# Minibinder interface with a MarR-type domain

The starting design is a 65-residue helical minibinder against an HTH MarR-type domain-containing protein from Burkholderiaceae.

Target: MHISPPRHDDCFAVRQAARHISQLYERHLSAVQITPTQFSIVSALERMPDMTMAELAQAMVMERTTLVRVLQPLVRSGLVMTKLGGPCQRRLQLTLTEGGRTRLADALRHWQAAQEEFEAKFGRQQAARLRRELFRLTSE

Starting design: MESETERFARIAARFLRDFRRANVSEDDVAYRKVSKFLRAYRNGASAEELSALFDDMLDEALRKF

Folding the sequences together gives this model.
Amino acid sequence: MHISPPRHDDCFAVRQAARHISQLYERHLSAVQITPTQFSIVSALERMPDMTMAELAQAMVMERTTLVRVLQPLVRSGLVMTKLGGPCQRRLQLTLTEGGRTRLADALRHWQAAQEEFEAKFGRQQAARLRRELFRLTSE
Amino acid sequence: MESETERFARIAARFLRDFRRANVSEDDVAYRKVSKFLRAYRNGASAEELSALFDDMLDEALRKF
Repeated sequence: MHISPPRHDDCFAVRQAARHISQLYERHLSAVQITPTQFSIVSALERMPDMTMAELAQAMVMERTTLVRVLQPLVRSGLVMTKLGGPCQRRLQLTLTEGGRTRLADALRHWQAAQEEFEAKFGRQQAARLRRELFRLTSE
Repeated sequence: MESETERFARIAARFLRDFRRANVSEDDVAYRKVSKFLRAYRNGASAEELSALFDDMLDEALRKF
């Protein structure tokens, strides 16, 4: 067992893998003008509508300031909107617009093609195991 | 159907409404930038100017909440 050389660095390995798989998904999703990160945000809002900024930041494993920056183009293009919610109308909530739901529906075929390409190359069961382990890594 | 600048105006109006409901001061930077966009829109500013004003207001508005 080696003590933390750069090529065996767990942080480096995860970051390198993230860049690699993101390039694969970007190739497919560019056809509908949505990035993989934007696809993840829009998908999360479809599954859990009316999420707060804090909830979405936690789900994306992002700092709030990063999420604000990533959300700007989605709000600007009309795919996501903000609203005040809760009993006192003081919490910013995020929701998908009709345009956002349409864009998500259009993107799903392209996302599926990226999933199929990744799983064909890496292995279906291996991909499921990898996803499970990474999900454990990002939870407490 | 809705033009880009019409969409920007609708979004800005929603922010202003939310700021009022949340008792955000009219002197607050975010409030003033949203108001500035809406005035420029009503006064027929160019699409280029409205786009720049919208981006400027959006950063402040999202940070507010």

Binder helix 1 runs from target R76 and S77 along the strand carrying M81, T82 and L84. Helix 3 lies against target V68, Q72, V75 and R76, and the binder's last residue reaches target R64 and L92.

All structures and binding changes here come from computational prediction, not measurement. Mutations are always in the binder, and each variant is made from, and compared with, the best design so far.

## Target R76 and the neighbouring strand

F8L replaces a helix 1 ring that packs against target R76. As a result, much predicted affinity is lost. The binder adopts a different pose, with L8 only grazing target R64, so the effect seems to extend beyond one contact.

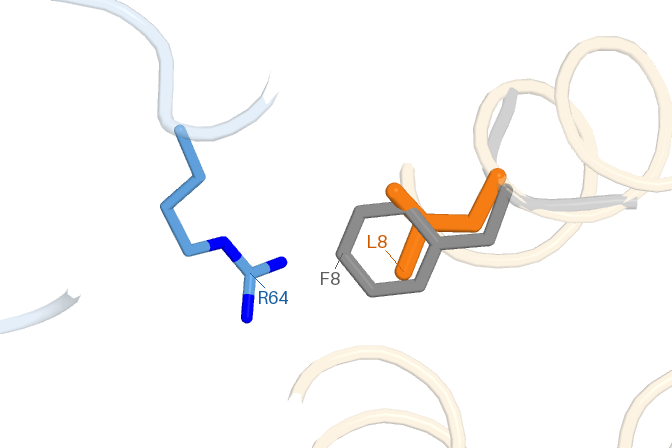
F8L near target R64, with the old binder laid onto the new pose; in close-ups the old side chain is gray, the new one orange and target residues blue. In every panel, a dashed line is a polar contact in that particular model; the text goes by what most predictions agree on, which may be fewer bonds.

D55S removes a helix 3 aspartate that packs and forms a salt bridge with target R76. The binder ends up binding better in the model, and the mutation is carried forward. S55 hydrogen-bonds to target R76 and, through its backbone, to Q72. Binder S51 adds a backbone hydrogen bond to that arginine, while E4 loses its salt bridge. The smaller serine may let the helix seat more snugly.

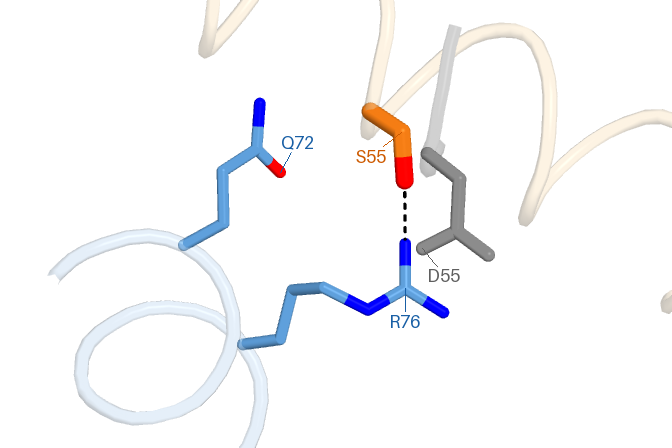
D55S with target Q72 and R76.

Consider R14H, at a helix 1 arginine that hydrogen-bonds to the backbone of target T82. It leaves predicted binding about the same and is not kept. Histidine preserves the bond and packs on target M81, apparently an even trade.

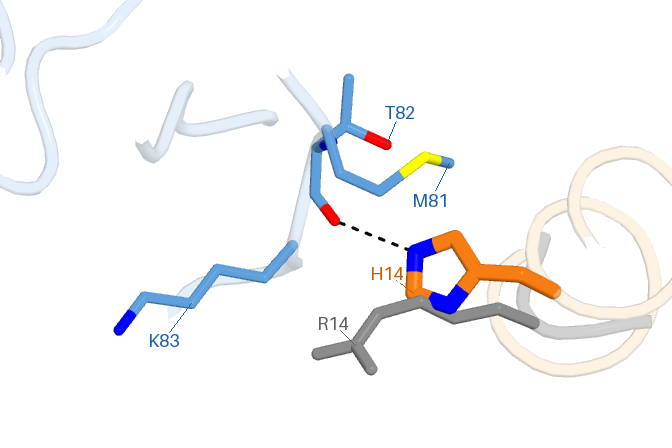
R14H with target M81, T82 and K83.

V24M lengthens a loop residue that only brushes target R90. Predicted affinity is neither gained nor lost, and valine stays. M24 finds no lasting contact, suggesting a peripheral position.

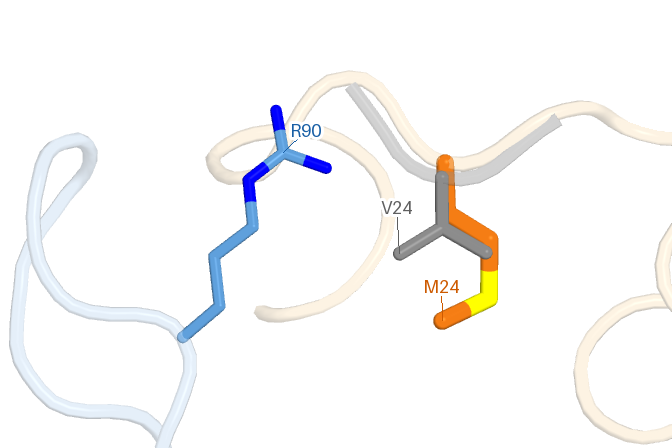
V24M with target R90.

As for R7K, the original arginine hydrogen-bonds to the backbone of target R76 and packs on S77. The binder ends up with weaker predicted binding. Lysine keeps the bond but not the packing, and binder I11 leaves target V75. Arginine's broad, flat end probably supplies something that charge alone does not.

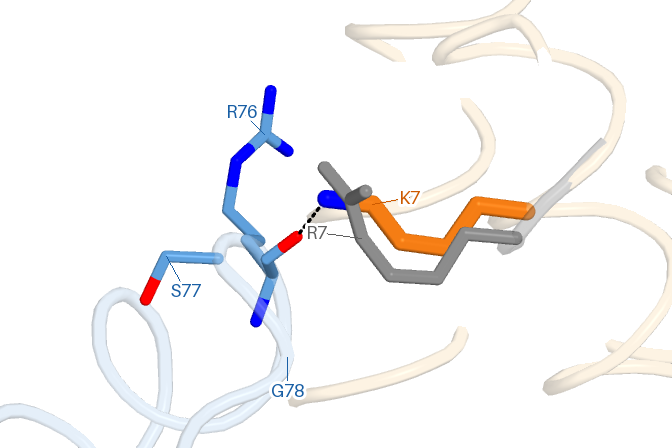
R7K with target R76, S77 and G78.

## The faces of helices 1 and 3

Consider R7P, D18E, D59P and L62F together. Binder R7 holds target R76 and S77, D18 packs and hydrogen-bonds at L84, D59 skims V68 and Q72, and L62 contacts M53, R64 and V68. Predicted binding is far worse. The pose shifts, F62 reaches target L92 through L94, and binder S51, F54 and S55 lose contacts with target R76. Prolines in both helices are plausible culprits, though no mutation is isolated.

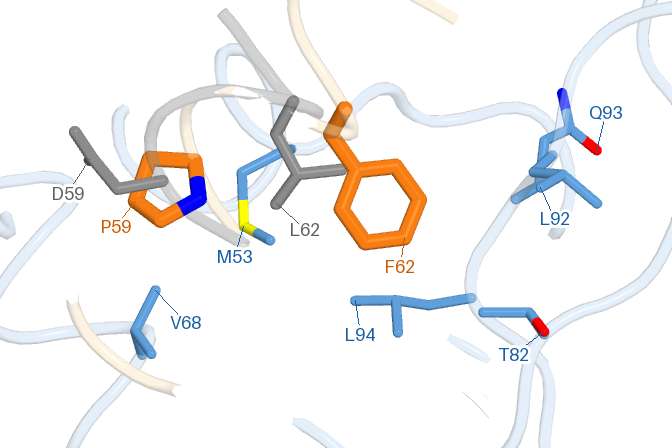
L62F and D59P with target M53, V68 and L92 through L94, the old binder laid onto the new pose.

F8Q swaps the ring lying against target R76 for a polar amide. As a result, predicted affinity drops. Q8 hardly reaches the arginine, so it may take up room without packing usefully.

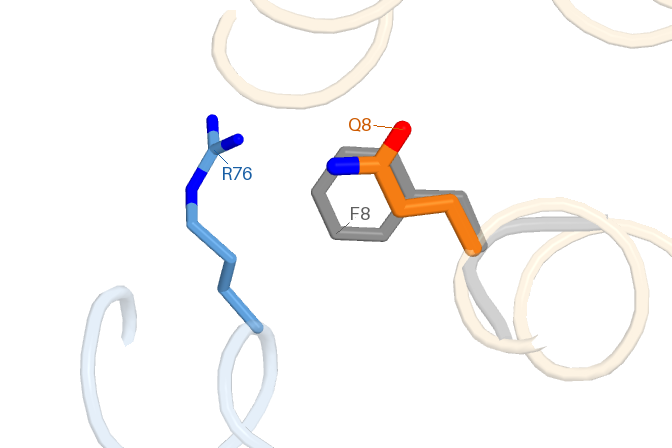
F8Q with target R76.

The next variant combines F8H, F15Q, D18E and A22K. Binder F8 packs on target R76, F15 on L92 and D18 on L84, while A22 skims L84, Q89 and R90. The binder ends up binding worse in the model. H8 adds a hydrogen bond to the target R76 backbone, and E18 and K22 pack on L84, but Q15 loses L92 and binder I11 leaves V75. Lost nonpolar packing may outweigh the gains.

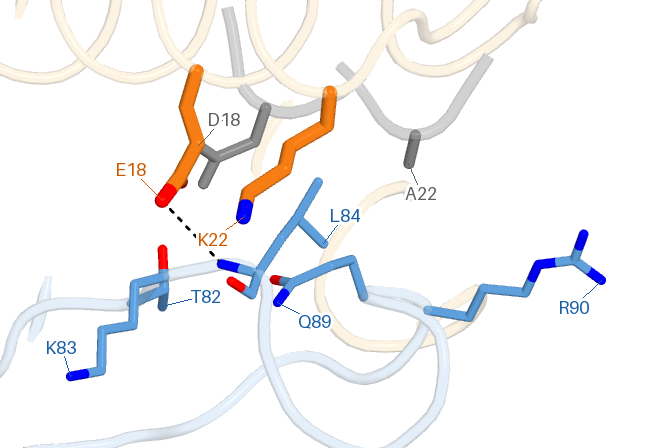
A22K and D18E with target K83, L84, Q89 and R90.

Consider F54R, at the helix 3 ring that packs on target R76. It greatly weakens predicted binding. R54 makes only glancing contact, and neighbouring contacts with target V75, R76 and S77 go too, despite gains near L84 and L92. A positive charge likely suits this spot poorly, whereas an aromatic face can lie against the target's arginine.

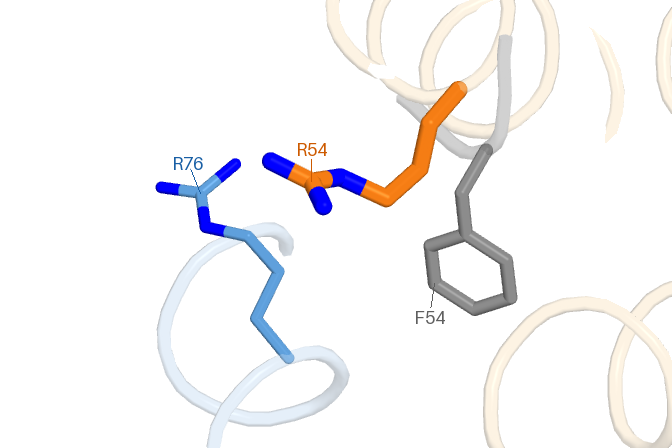
F54R with target R76.

R63E reverses the charge of a helix 3 residue that packs on target V68. Predicted affinity is lost. Yet E63 keeps that packing and adds a salt bridge and a backbone hydrogen bond to target R64, so the contacts do not explain the result.

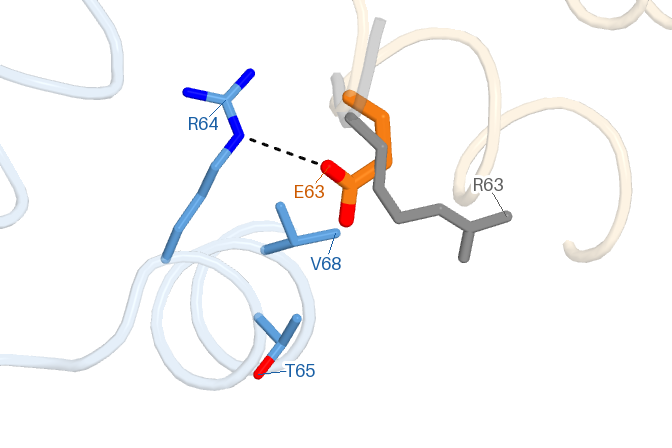
R63E with target R64, T65 and V68.

As for F15D, D18S, F54Y and S55Q, these replace the residues contacting target L92, L84, R76, and Q72 with R76, respectively. The binder ends up with far worse predicted binding. No reliable pose emerges, leaving the cause open, though both helices are disturbed at once.

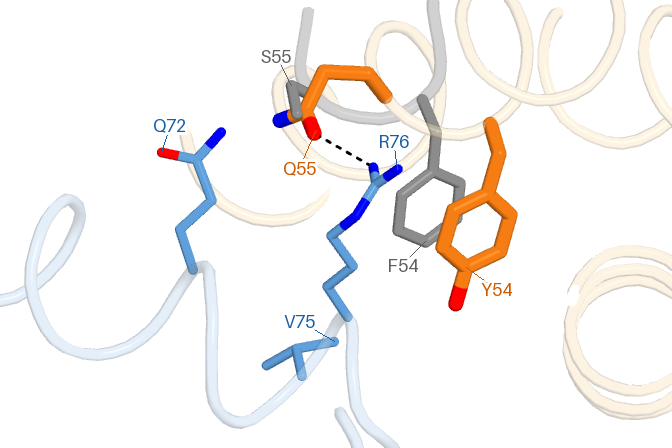
S55Q and F54Y with target Q72, V75 and R76.

Consider R7K, L58Q, A61R and L62I. Binder R7 contacts target R76 and S77, L58 packs on Q72 and V75, A61 skims L92, and L62 packs on M53 and V68. Predicted binding falls sharply, and the binder cannot be placed with confidence. R7K is unfavorable alone, and putting polar side chains along a nonpolar face may add to the cost.

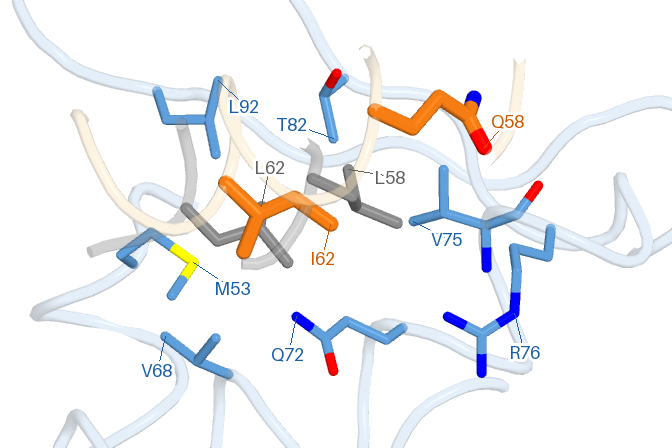
L62I and L58Q with target M53, V68, Q72 and V75.

## The strand, loop and interface edges

R14N shortens the side chain that hydrogen-bonds to the backbone of target T82. Predicted affinity is essentially unchanged, and the mutation is not kept. N14 has no persistent target contact, suggesting that the bond contributes little.

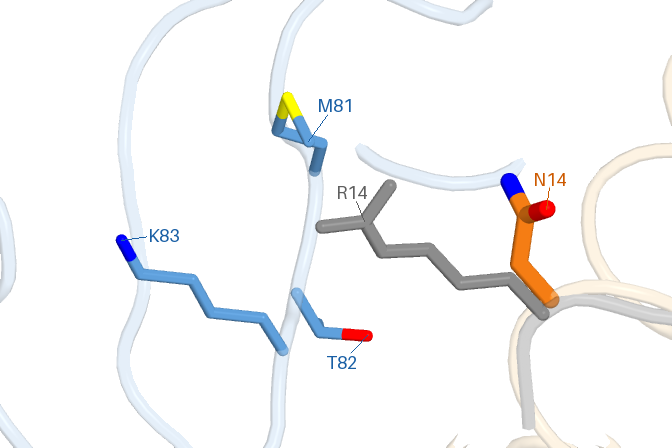
R14N with target M81, T82 and K83.

The next variant combines R14H, F15I, A22H and A61V. Binder R14 bonds to target T82 and F15 packs on L92, while A22 skims L84, Q89 and R90, and A61 skims L92. The binder ends up binding better in the model, and all four mutations are carried forward.

H22 packs on target L84 and P87 and hydrogen-bonds to the G86 backbone, while its own backbone bonds to R90. V61 packs on target L92 as I15 withdraws, and H14 adds packing on M81. Filling out the two alanine sites plausibly helps, since R14H alone is neutral, but no single mutation can be credited.

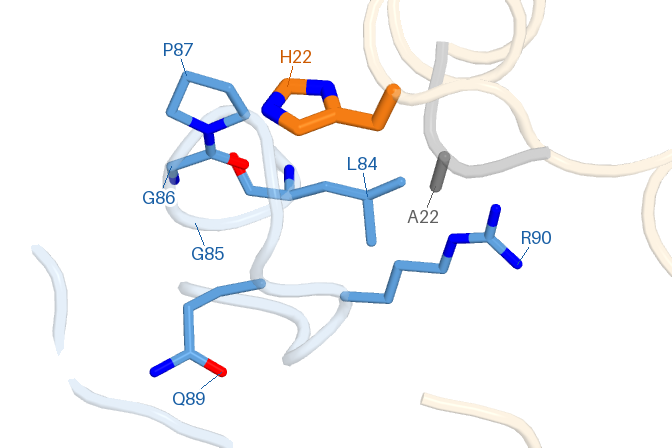
A22H with target L84, G86, P87 and R90.

Consider K64E, at a helix 3 lysine that barely reaches target R64. It leaves predicted binding much as it was and is not kept. E64 stays marginal, and binder D28 gains a salt bridge to target R90 as N23 loses its bond there, changes that may cancel.

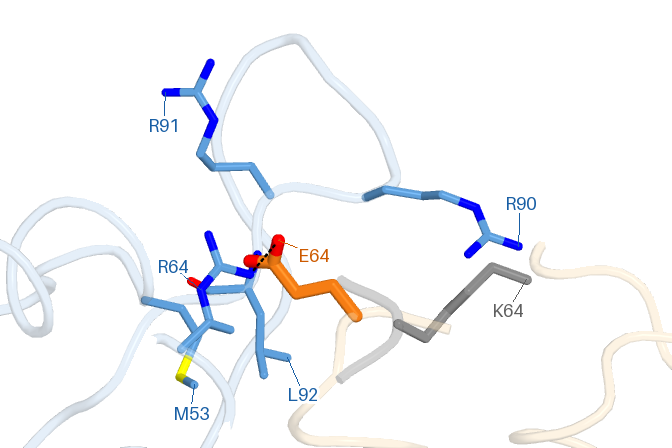
K64E with target R64, R90 and L92.

H22L, N23D, R63W and K64Y come together. Binder H22 grips the target's L84 to R90 stretch, N23 bonds to R90, R63 contacts R64 and V68, and K64 brushes R64. As a result, predicted affinity falls steeply. L22 and W63 still pack, but the hydrogen bonds from positions 22 and 23 disappear, as does binder D18's bond to target L84. Nonpolar bulk seems a poor substitute for this network, although the mutations are not separated.

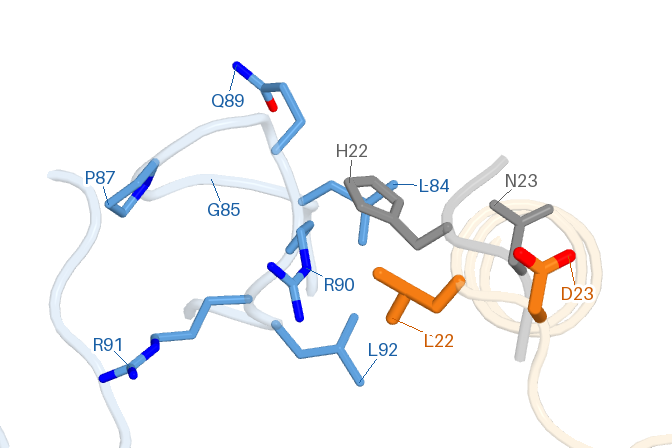
H22L and N23D with target L84, P87, R90 and L92.

As for F8G, it removes the ring packed on target R76 entirely. The binder ends up binding about as well as before in the model, and F8 stays. G8 has no stable contact, but binder I11 now packs on the arginine. Glycine may leave room for this compensation where leucine and glutamine do not, though those mutations are made in earlier designs.

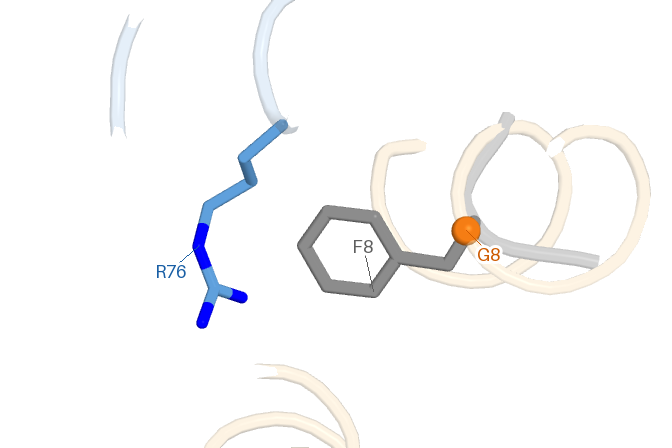
F8G with target R76.

Consider R7I, H22M, S55Q and L58M. Binder R7 and S55 hydrogen-bond to target R76, H22 holds the loop around G86, and L58 packs on Q72 and V75. Predicted binding is far worse, with no trustworthy pose. Losing polar anchors at both ends of the site may be responsible, but the individual effects are unknown.

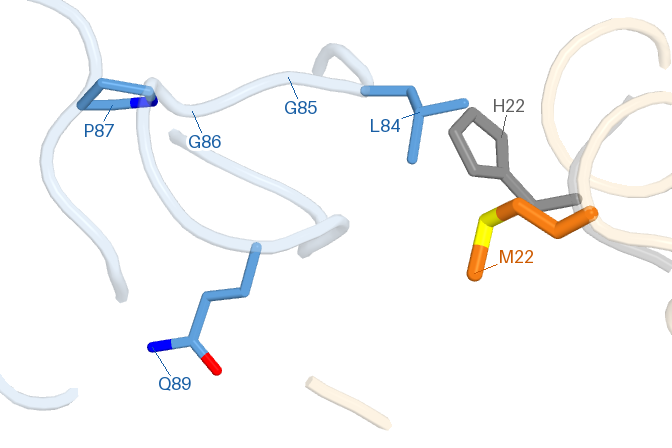
H22M with target L84, G86 and P87.

## What the target wants from a binder

The best design overall carries R14H, F15I, A22H, D55S and A61V. Its modelled interface is confident, and its predicted binding is far better than that of the starting design.

Final design: MESETERFARIAAHILRDFRRHNVSEDDVAYRKVSKFLRAYRNGASAEELSALFSDMLDEVLRKF

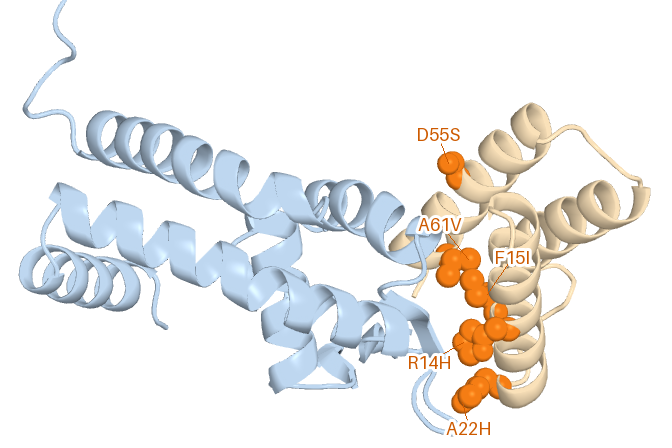
The final complex, with the target pale blue, the binder pale orange and side chains that differ from the start as orange spheres.

The predictions favor surrounding target R76 with an arginine at binder position 7, an aromatic ring at 54 and small hydrogen-bonding serines at 51 and 55. Position 8 suits phenylalanine and tolerates glycine in the final design, while leucine and glutamine fare poorly.

Nonpolar binder residues I11, L58, V61 and L62 cover target M53, V68, V75 and L92. Along the target's strand and loop, the favored design uses binder D18, H22 and N23 for hydrogen bonds, although support for these residues comes from combined mutations. Positions 14, 24 and 64 tolerate the substitutions tried.

The predictions argue against a positive charge at 54, lysine at 7, glutamate at 63 and, less directly, prolines in the contacting helices. A salt bridge is no guarantee of better predicted binding: close packing and well-placed hydrogen bonds appear to matter more on this surface.